Student: The target is a MoaD family protein from unclassified Candidatus Bathyarchaeota: MGEKDTLRVKVRYFTTLRELAGRAEEELVIKEGSTLADLIEEVASKYGKEAREYLYHRGKLERAYQAVYFLINGKNSKVLSGLKTRLRDGDVVAIIPPIGGGELEHGASSSPGKTAL

The starting antibody Fv, numbered sequentially along each chain, is: VH: DVQLQESGPSLVKPSQTLSLTCSVTGDVDIFAAWSWIRKFPGNRLEYMGYVTFTENTFYNPSLKSRISITRDTSKNQYYLDLNSVTTEDTATYYCANHGREYWGQGTLVTVSA VL: DIVLTQSPATLSVTPGNSVSLSCRASQSVVDNLHWYQQKSHESPRLLIKYTSTLLSGIPSRFSGSGSGTDFTLSINSVETEDFGMYFCQQSRLPLRTFGGGTKLEIK

This is the structural model for those sequences.
């Protein structure tokens, strides 16, 4: 397996997932052609059951209560191809906790560029 | 907890396709990826590949033209097809979750005329 | 491919003594090095993941250390149930690879 068959992506963790991972960010090496879903499974497999439950929620019905955001280079993955979004070498994926209440928090939280610093 | 069980033929003739099924029961996570690994006579382990929730696959380059890993999520079953087998494919075949905390018991497949 | 070289190939030990098994990688795997035990007629059993994290249910006499290219599995006070094969495995690259194994046998 040569370097041309792999992607290097940086993953950034916040709040609960940062605590479970014990680090704020890390570089993962994944197969060329890998999707966001594939990256999430790498993270889930690394940090165990609690991280898996955080990342996947209990099915789609549970997403409404504790949905996390996956930003790819500052863009919400939902405006891309969602879980099937193909990653590129050098991508930065931020796993952002759910937005709370409040108007100021909505405005500030909807600016992913601040968290991509 | 999760339980894995491999099933399929124990004897396959050269040039045929080896087809195995991994059945997963227990606390199954539909988003999980699943791997196939084999152990040759002489205690050498080889990672064969995996299939993910989005049905994306990774295959060991040494096998890429011969291997197919697929899944049926509704049945929690994961399949290995290895085409054009030779006696060098005689091994014990295991399925495992992506983190390899859970393994099946393994199934010995002998390729012989 | 990342080649993992385990040494020694065979290690004979009297129960109660301690041993160390070596795994060396052909290039850095950072901390992505894992250890398995496999006894006769059993599936591999993950003992340690990511260099030093002991899996639940694994006795505390097992420990792992190292980084980059040099890794060690240590077993303090070997018990008769510990005899068997030990494999290291890296997950730094999508192509996971295993070491050739160390056979731990009774002296």
């Amino acid at each position: 397996m040569g370097e041309k068959d792999t992607l290097r992506v940086k993953v950034r963790y916040f709040t609960t997932l940062r605590e479970l991972a014990g680090r704020a960010e890390e570089e993962l090496v994944i197969k060329e052609g890998s999707t966001l879903a594939d990256l999430i499974e790498e993270v889930a497999s690394k940090y165990g059951k609690e991280a898996r439950e955080y990342l996947y929620h209990r099915g789609k019905l549970e997403r409404a209560y504790q949905a996390v955001y996956f930003l790819i280079n500052g863009k919400n993955s939902k405006v891309l191809s969602g879980l099937k979004t193909r990653l590129r070498d050098g991508d930065v994926v931020a796993i952002i906790p759910p937005i709370g209440g409040g108007e100021l928090e909505h405005g500030a939280s909807s600016s992913p560029g601040k968290t991509a610093l | 907890d999760v339980q894995l069980q491999e099933s399929g033929p124990s004897l396959v003739k050269p040039s045929q396709t080896l087809s195995l099924t991994c059945s997963v029961t227990g606390d199954v996570d539909i988003f999980a990826a699943w791997s196939w690994i084999r152990k040759f006579p002489g205690n050498r382990l080889e990672y064969m590949g995996y299939v993910t929730f989005t049905e994306n696959t990774f295959y060991n380059p040494s096998l890429k033209s011969r291997i197919s890993i697929t899944r049926d999520t509704s049945k929690n079953q994961y399949y290995l097809d290895l085409n054009s087998v030779t006696t060098e494919d005689t091994a014990t075949y295991y399925c495992a979750n992506h983190g390899r905390e859970y393994w099946g018991q393994g199934t010995l497949v002998t390729v012989s005329a | 491919d990342i080649v993992l070289t385990q040494s020694p190939a065979t290690l004979s030990v009297t129960p109660g003594n301690s041993v160390s098994l070596s795994c060396r990688a052909s290039q850095s795997v950072v901390d992505n090095l894992h250890w398995y035990q496999q006894k006769s007629h059993e599936s591999p059993r993950l003992l340690i993941k990511y260099t030093s994290t002991l899996l639940s249910g694994i006795p505390s006499r097992f420990s792992g250390s190292g980084s980059g290219t040099d890794f060690t599995l240590s077993i303090n006070s070997v018990e008769t149930e510990d005899f068997g094969m030990y494999f290291c495995q890296q997950s730094r690259l999508p192509l996971r690879t295993f070491g050739g194994g160390t056979k731990l046998e009774i002296k």

Tutor: All structures and binding effects here are predicted; none are measured.

Student: Heavy Phe58 rests against target Lys31, and heavy Gly99 grazes target Ser45. Are heavy F58L and G99T predicted to make the antibody stick better?

Tutor: No, predicted binding is far worse, and no reliable pose emerges. Leucine may cover the lysine's hydrocarbon stem poorly, or threonine may crowd the glycine's site.

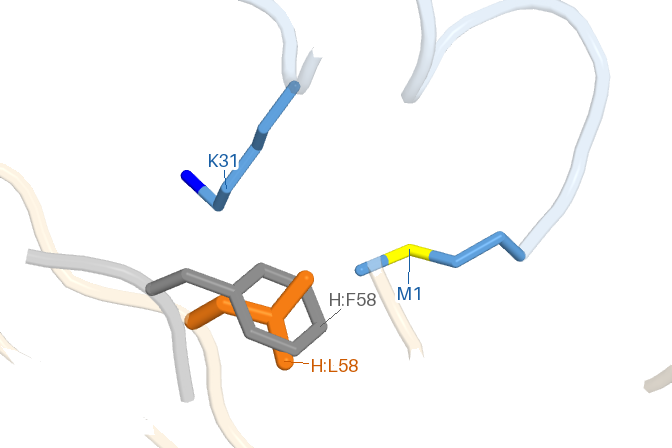
Heavy F58L near target Met1 and Lys31, with the old side chain gray, the new one orange and target residues blue. In every panel, a dashed line is a polar contact in that particular model; the text follows the consensus of the predictions, so the two can differ.

Student: Heavy Asn56 hydrogen-bonds to target Asp38, while light Leu95 has no lasting contact. Should I prioritize heavy N56R with light L95Y?

Tutor: No, predicted binding falls sharply. Arginine might seem suited to aspartate, but without a dependable pose, the cause stays open.

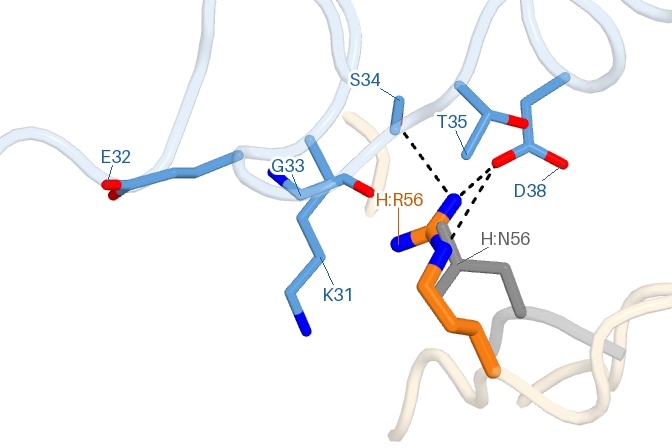
Heavy N56R near target Lys31, Gly33 and Asp38.

Student: Heavy Phe58 meets target Lys31, and light Leu93 lies against target Val29. Is weaker binding predicted with heavy F58R and light L93R?

Tutor: Yes, predicted binding is much weaker, with no trustworthy pose. Both mutations put positive charge into nonpolar contacts, one beside a lysine, which plausibly hurts.

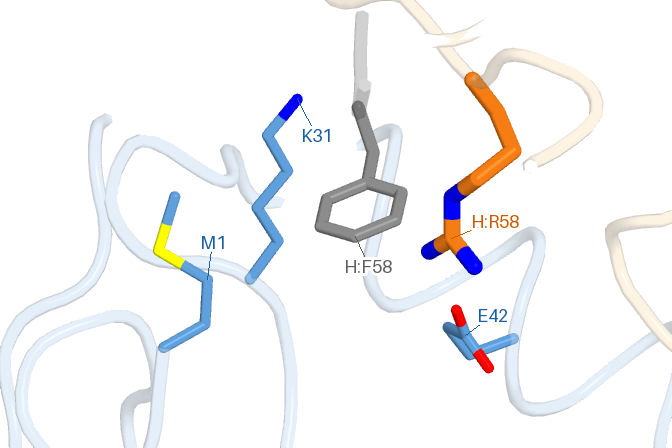
Heavy F58R with target Met1, Lys31 and Glu42.

Student: Heavy Ala32 skims target Glu41 and Arg52, heavy Thr52 hydrogen-bonds to target Asp38, and heavy Phe53 brushes target Leu83. Do heavy A32G, T52S and F53V strengthen modelled binding?

Tutor: Yes, stronger binding is predicted, and this becomes the template, the design we build on. Heavy Ser52 keeps the Asp38 bond, and heavy Val53 grazes target Ala37. Heavy His98 replaces heavy Ala33 against target Glu41, and light Asp31 gains a salt bridge to target Lys46. Smaller side chains may let the loops settle better, though no single mutation can be credited.

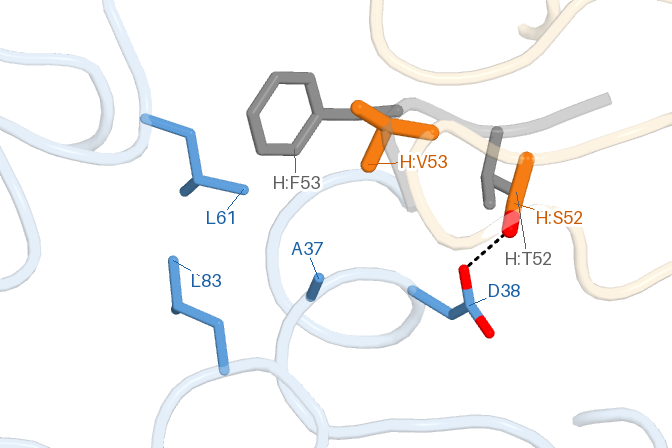
Heavy F53V and T52S with target Ala37, Asp38 and Leu83.

Student: Heavy Asn56 hydrogen-bonds to target Asp38 and the Gly33 backbone, while heavy His98 touches target Glu41 and hydrogen-bonds to Glu42. Does heavy N56L with H98K outperform the template?

Tutor: No, it is predicted to underperform. Leucine lies against target Lys31, Gly33 and Ser34, and lysine forms a salt bridge with Glu42. Those gains apparently fail to offset losing the Glu41 contact and the hydrogen bonds, including those from heavy Thr54 and Thr57 to target Thr35 and Lys31, respectively.

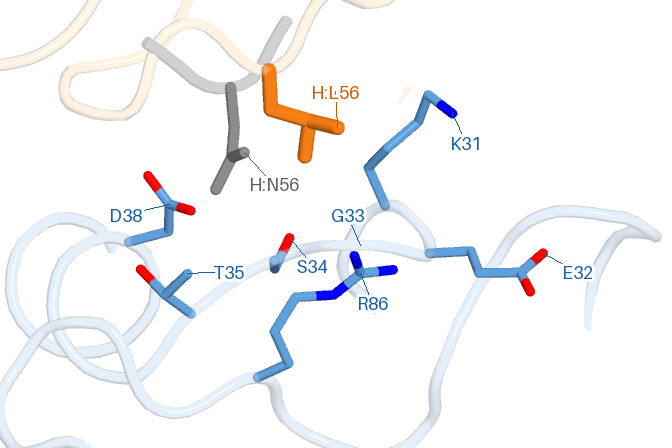
Heavy N56L beside target Lys31, Gly33, Ser34 and Asp38.

Student: Heavy Gly32 just reaches target Glu41, and heavy Thr54 hydrogen-bonds to target Thr35. Do heavy G32E and T54N improve predicted binding?

Tutor: No, modelled binding is far worse. Glutamate pairs with target Arg52, but asparagine only skims target Ala37. The bonds to target Thr35 and Gly33 and the light Asp31 bridge to Lys46 disappear, suggesting that one new charge pair cannot repay the wider disruption.

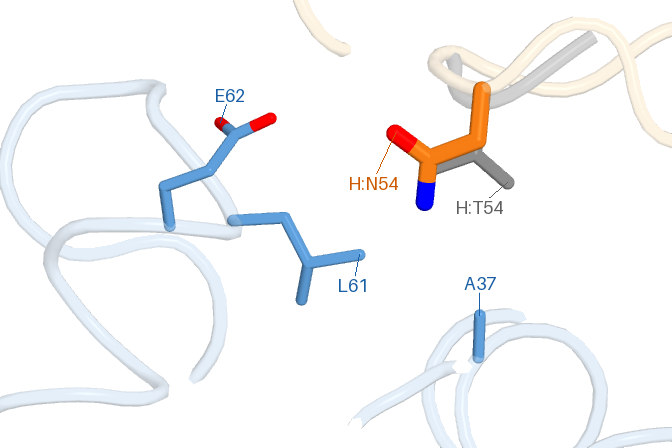
Heavy T54N near target Ala37, Leu61 and Glu62, with the old binder laid onto the new pose.

Student: Heavy Asp29 brushes target Gly59 and Lys60, and light Arg96 forms a salt bridge with target Glu42. Should I prioritize heavy D29S with light R96K?

Tutor: There is no particular reason to; predicted binding is about unchanged. Serine grazes target Arg52, and lysine finds no steady partner, so that bridge seems dispensable here.

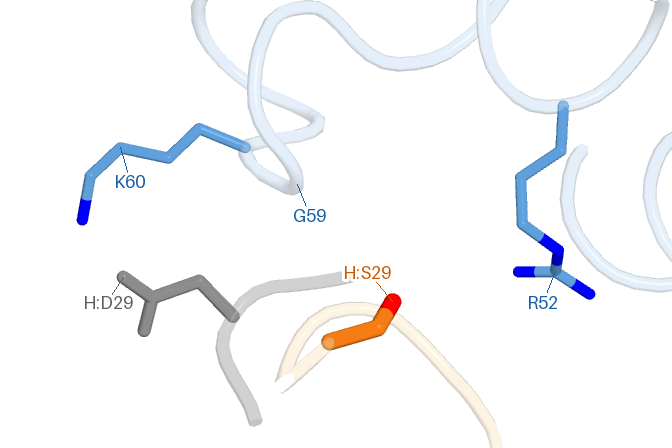
Heavy D29S with target Arg52, Gly59 and Lys60.

Student: Heavy Gly32 sits by target Glu41, while heavy Ser52 and Thr54 hydrogen-bond to target Asp38 and Thr35, respectively. Is the design with heavy G32Y, S52V and T54P expected to bind less well?

Tutor: Yes, far weaker binding is predicted. Tyrosine meets target Tyr56, and heavy Ile30 and Phe31 reach target Arg52. But valine and proline lack hydroxyls, and the bonds they displace vanish, along with the one to target Gly33. Added packing seems a poor substitute.

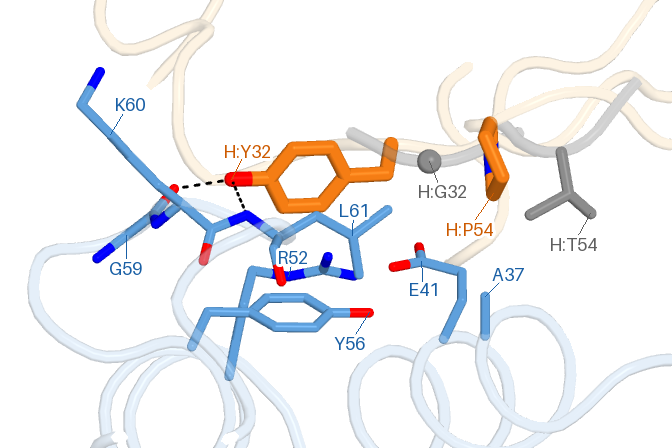
Heavy G32Y and T54P with target Ala37, Glu41, Arg52 and Tyr56.

Student: Heavy Ile30 has no steady contact, heavy Val53 skims target Ala37, and heavy Asn56 bonds to target Gly33 and Asp38. Are heavy I30T, V53F and N56L predicted to bring stronger binding?

Tutor: No, predicted binding roughly matches the template. Heavy Thr30 makes a backbone hydrogen bond with target Arg52, phenylalanine covers target Ala37 and Leu61, and leucine spans target Lys31, Gly33, Ser34 and Asp38. Losses, including the bonds to target Thr35 and Lys31 and heavy His98's packing on Glu41, may cancel the gains.

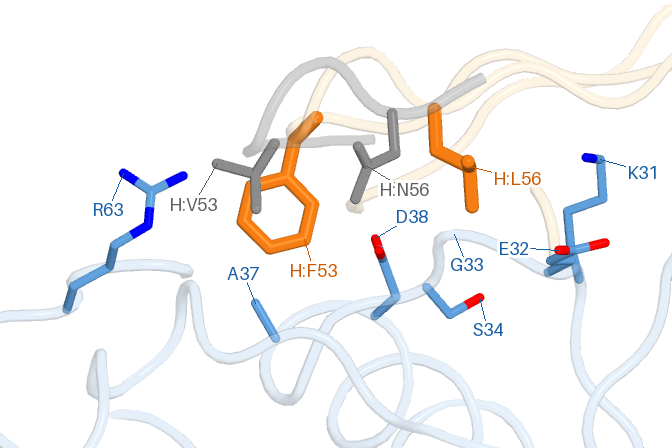
Heavy N56L and V53F with target Lys31, Gly33, Ala37 and Asp38.

Student: Heavy Phe58 rests on target Lys31, and light Asp31 forms salt bridges with target Arg23 and Lys46. Is heavy F58H with light D31I an advance?

Tutor: No, it falls far behind in the predictions and has no credible pose. Isoleucine cannot pair with those positive charges, and histidine is more polar than phenylalanine; either could matter.

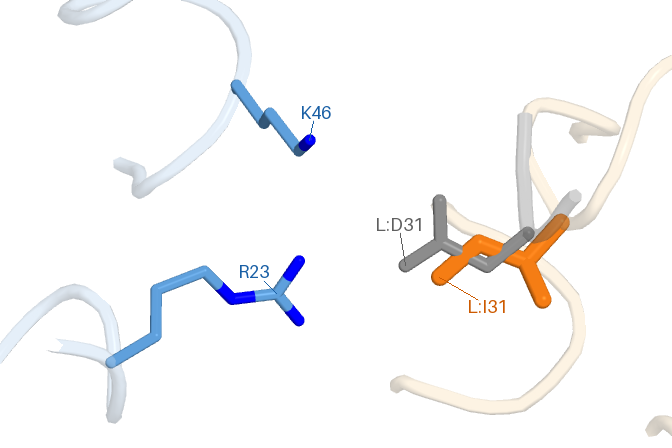
Light D31I with target Arg23 and Lys46.

Student: Heavy Val53 grazes target Ala37, with heavy Phe58 still against target Lys31. Are heavy V53F and F58Y expected to help the antibody stick?

Tutor: No, computed binding is far worse, without a reliable pose. Heavy Phe53 was tolerated earlier, so suspicion falls on tyrosine's added hydroxyl, though it is not tested alone.

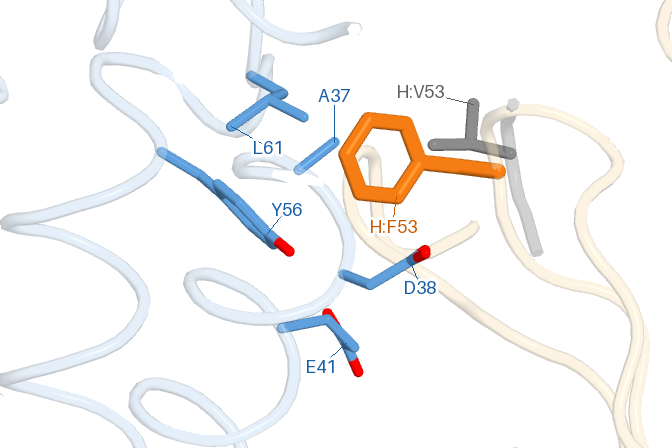
Heavy V53F near target Ala37, Asp38 and Leu61, with the variant laid onto the earlier design's pose.

Student: Heavy Ile30 lacks a stable partner, and heavy Asn56 bonds to target Gly33 and Asp38. Should I prioritize heavy I30S with N56L?

Tutor: Yes, predicted binding rises, making this the new template. Heavy Ser30 makes a backbone hydrogen bond with target Arg52, heavy Phe31 leans on that arginine, and heavy Gly32 gains a backbone bond with target Glu41. Leucine covers target Lys31, Gly33, Ser34 and Asp38, while the Thr35 bond is lost. Earlier designs with heavy Leu56 were worse or level, so any benefit probably depends on the accompanying residues.

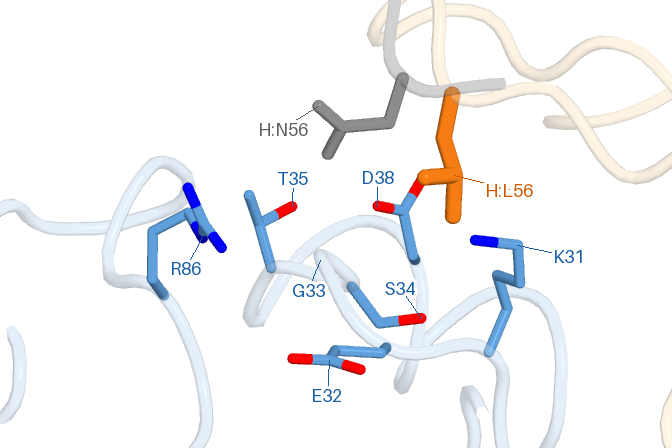
Heavy N56L with target Lys31, Gly33, Ser34 and Asp38.

Student: Neither heavy Glu55 nor light Ser91 steadily touches the target. Is weaker binding expected from heavy E55G with light S91T?

Tutor: Yes, weaker binding is predicted. Neither replacement makes steady contact, yet heavy Ser30 loses its bond to target Arg52. Local contacts do not explain this; loop shape may change.

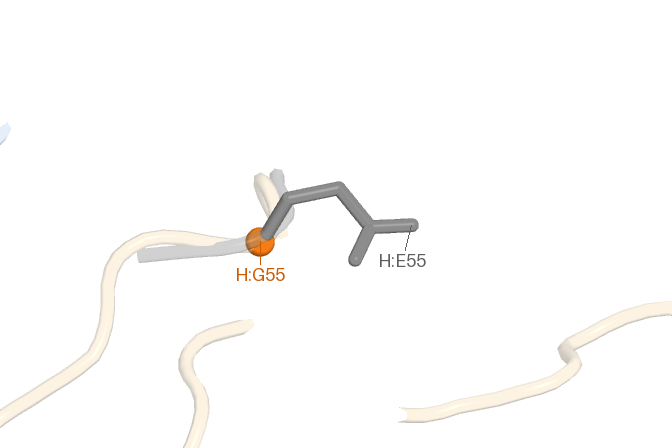
Heavy E55G, with no target residue close enough to draw.

Student: Heavy Gly99 skims target Ser45. Light Arg92 sits near target Arg8, lies against Val29, and holds Glu27 by a salt bridge and a backbone hydrogen bond. Do heavy G99R and light R92I strengthen computed binding?

Tutor: No, predicted binding weakens greatly, leaving no dependable pose. Isoleucine removes a like-charge pairing but cannot hold Glu27, and the new arginine may bring unwelcome bulk and charge near target Lys46.

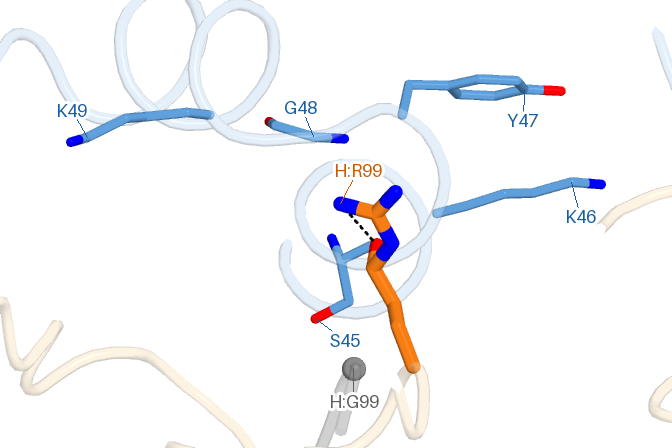
Heavy G99R near target Ser45, Lys46 and Lys49.

Student: Heavy Ser30 has its backbone bond with target Arg52, and heavy Gly99 brushes target Ser45. Does heavy S30L with G99Q beat the template?

Tutor: No, it is predicted to do worse. Glutamine presses against Ser45, but leucine makes no lasting contact, and heavy Phe31 and Gly32 lose their holds on target Arg52 and Glu41. Like isoleucine, leucine at heavy 30 may disfavor the loop shape that serine and threonine allow.

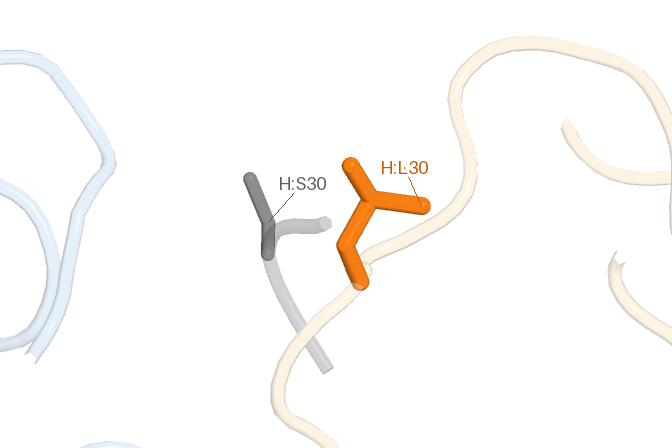
Heavy S30L, with the old binder laid onto the new pose and no target residue close enough to draw.

Student: Which design is best overall?

Tutor: The one carrying heavy I30S, A32G, T52S, F53V and N56L. It is predicted to bind far better than the start, with a moderately confident interface: VH: DVQLQESGPSLVKPSQTLSLTCSVTGDVDSFGAWSWIRKFPGNRLEYMGYVSVTELTFYNPSLKSRISITRDTSKNQYYLDLNSVTTEDTATYYCANHGREYWGQGTLVTVSA VL: DIVLTQSPATLSVTPGNSVSLSCRASQSVVDNLHWYQQKSHESPRLLIKYTSTLLSGIPSRFSGSGSGTDFTLSINSVETEDFGMYFCQQSRLPLRTFGGGTKLEIK

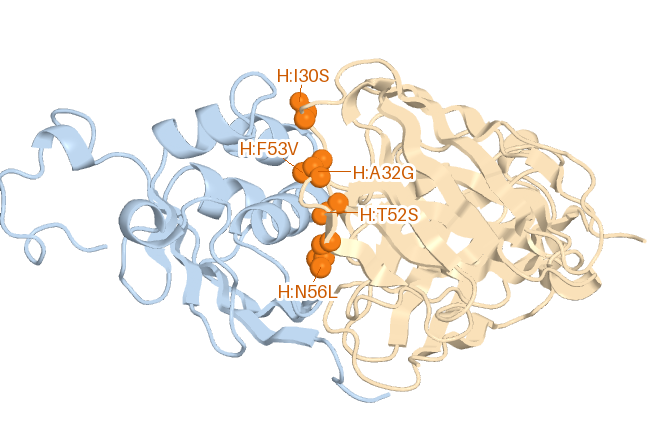
The final complex, with the target pale blue, the binder pale orange and side chains that differ from the start as orange spheres.

Student: What does this target want from a binder?

Tutor: The predictions favor small residues at heavy 30 and 32, serine and glycine, for backbone bonds with target Arg52 and Glu41. Hydroxyls at heavy 52 and 54 suit target Asp38, and heavy His98 suits Glu42. Heavy Phe58, heavy Leu56 and light Pro94 pack around target Lys31. Light Asp31 supplies negative charge for target Arg23 and Lys46, and light Arg92 positive charge for Glu27.

They disfavor replacing heavy Phe58, enlarging heavy Gly32 or Gly99, a large nonpolar residue at heavy 30, and trading those hydroxyls or light-chain charges for nonpolar groups. Every design combines mutations, so each preference remains an inference.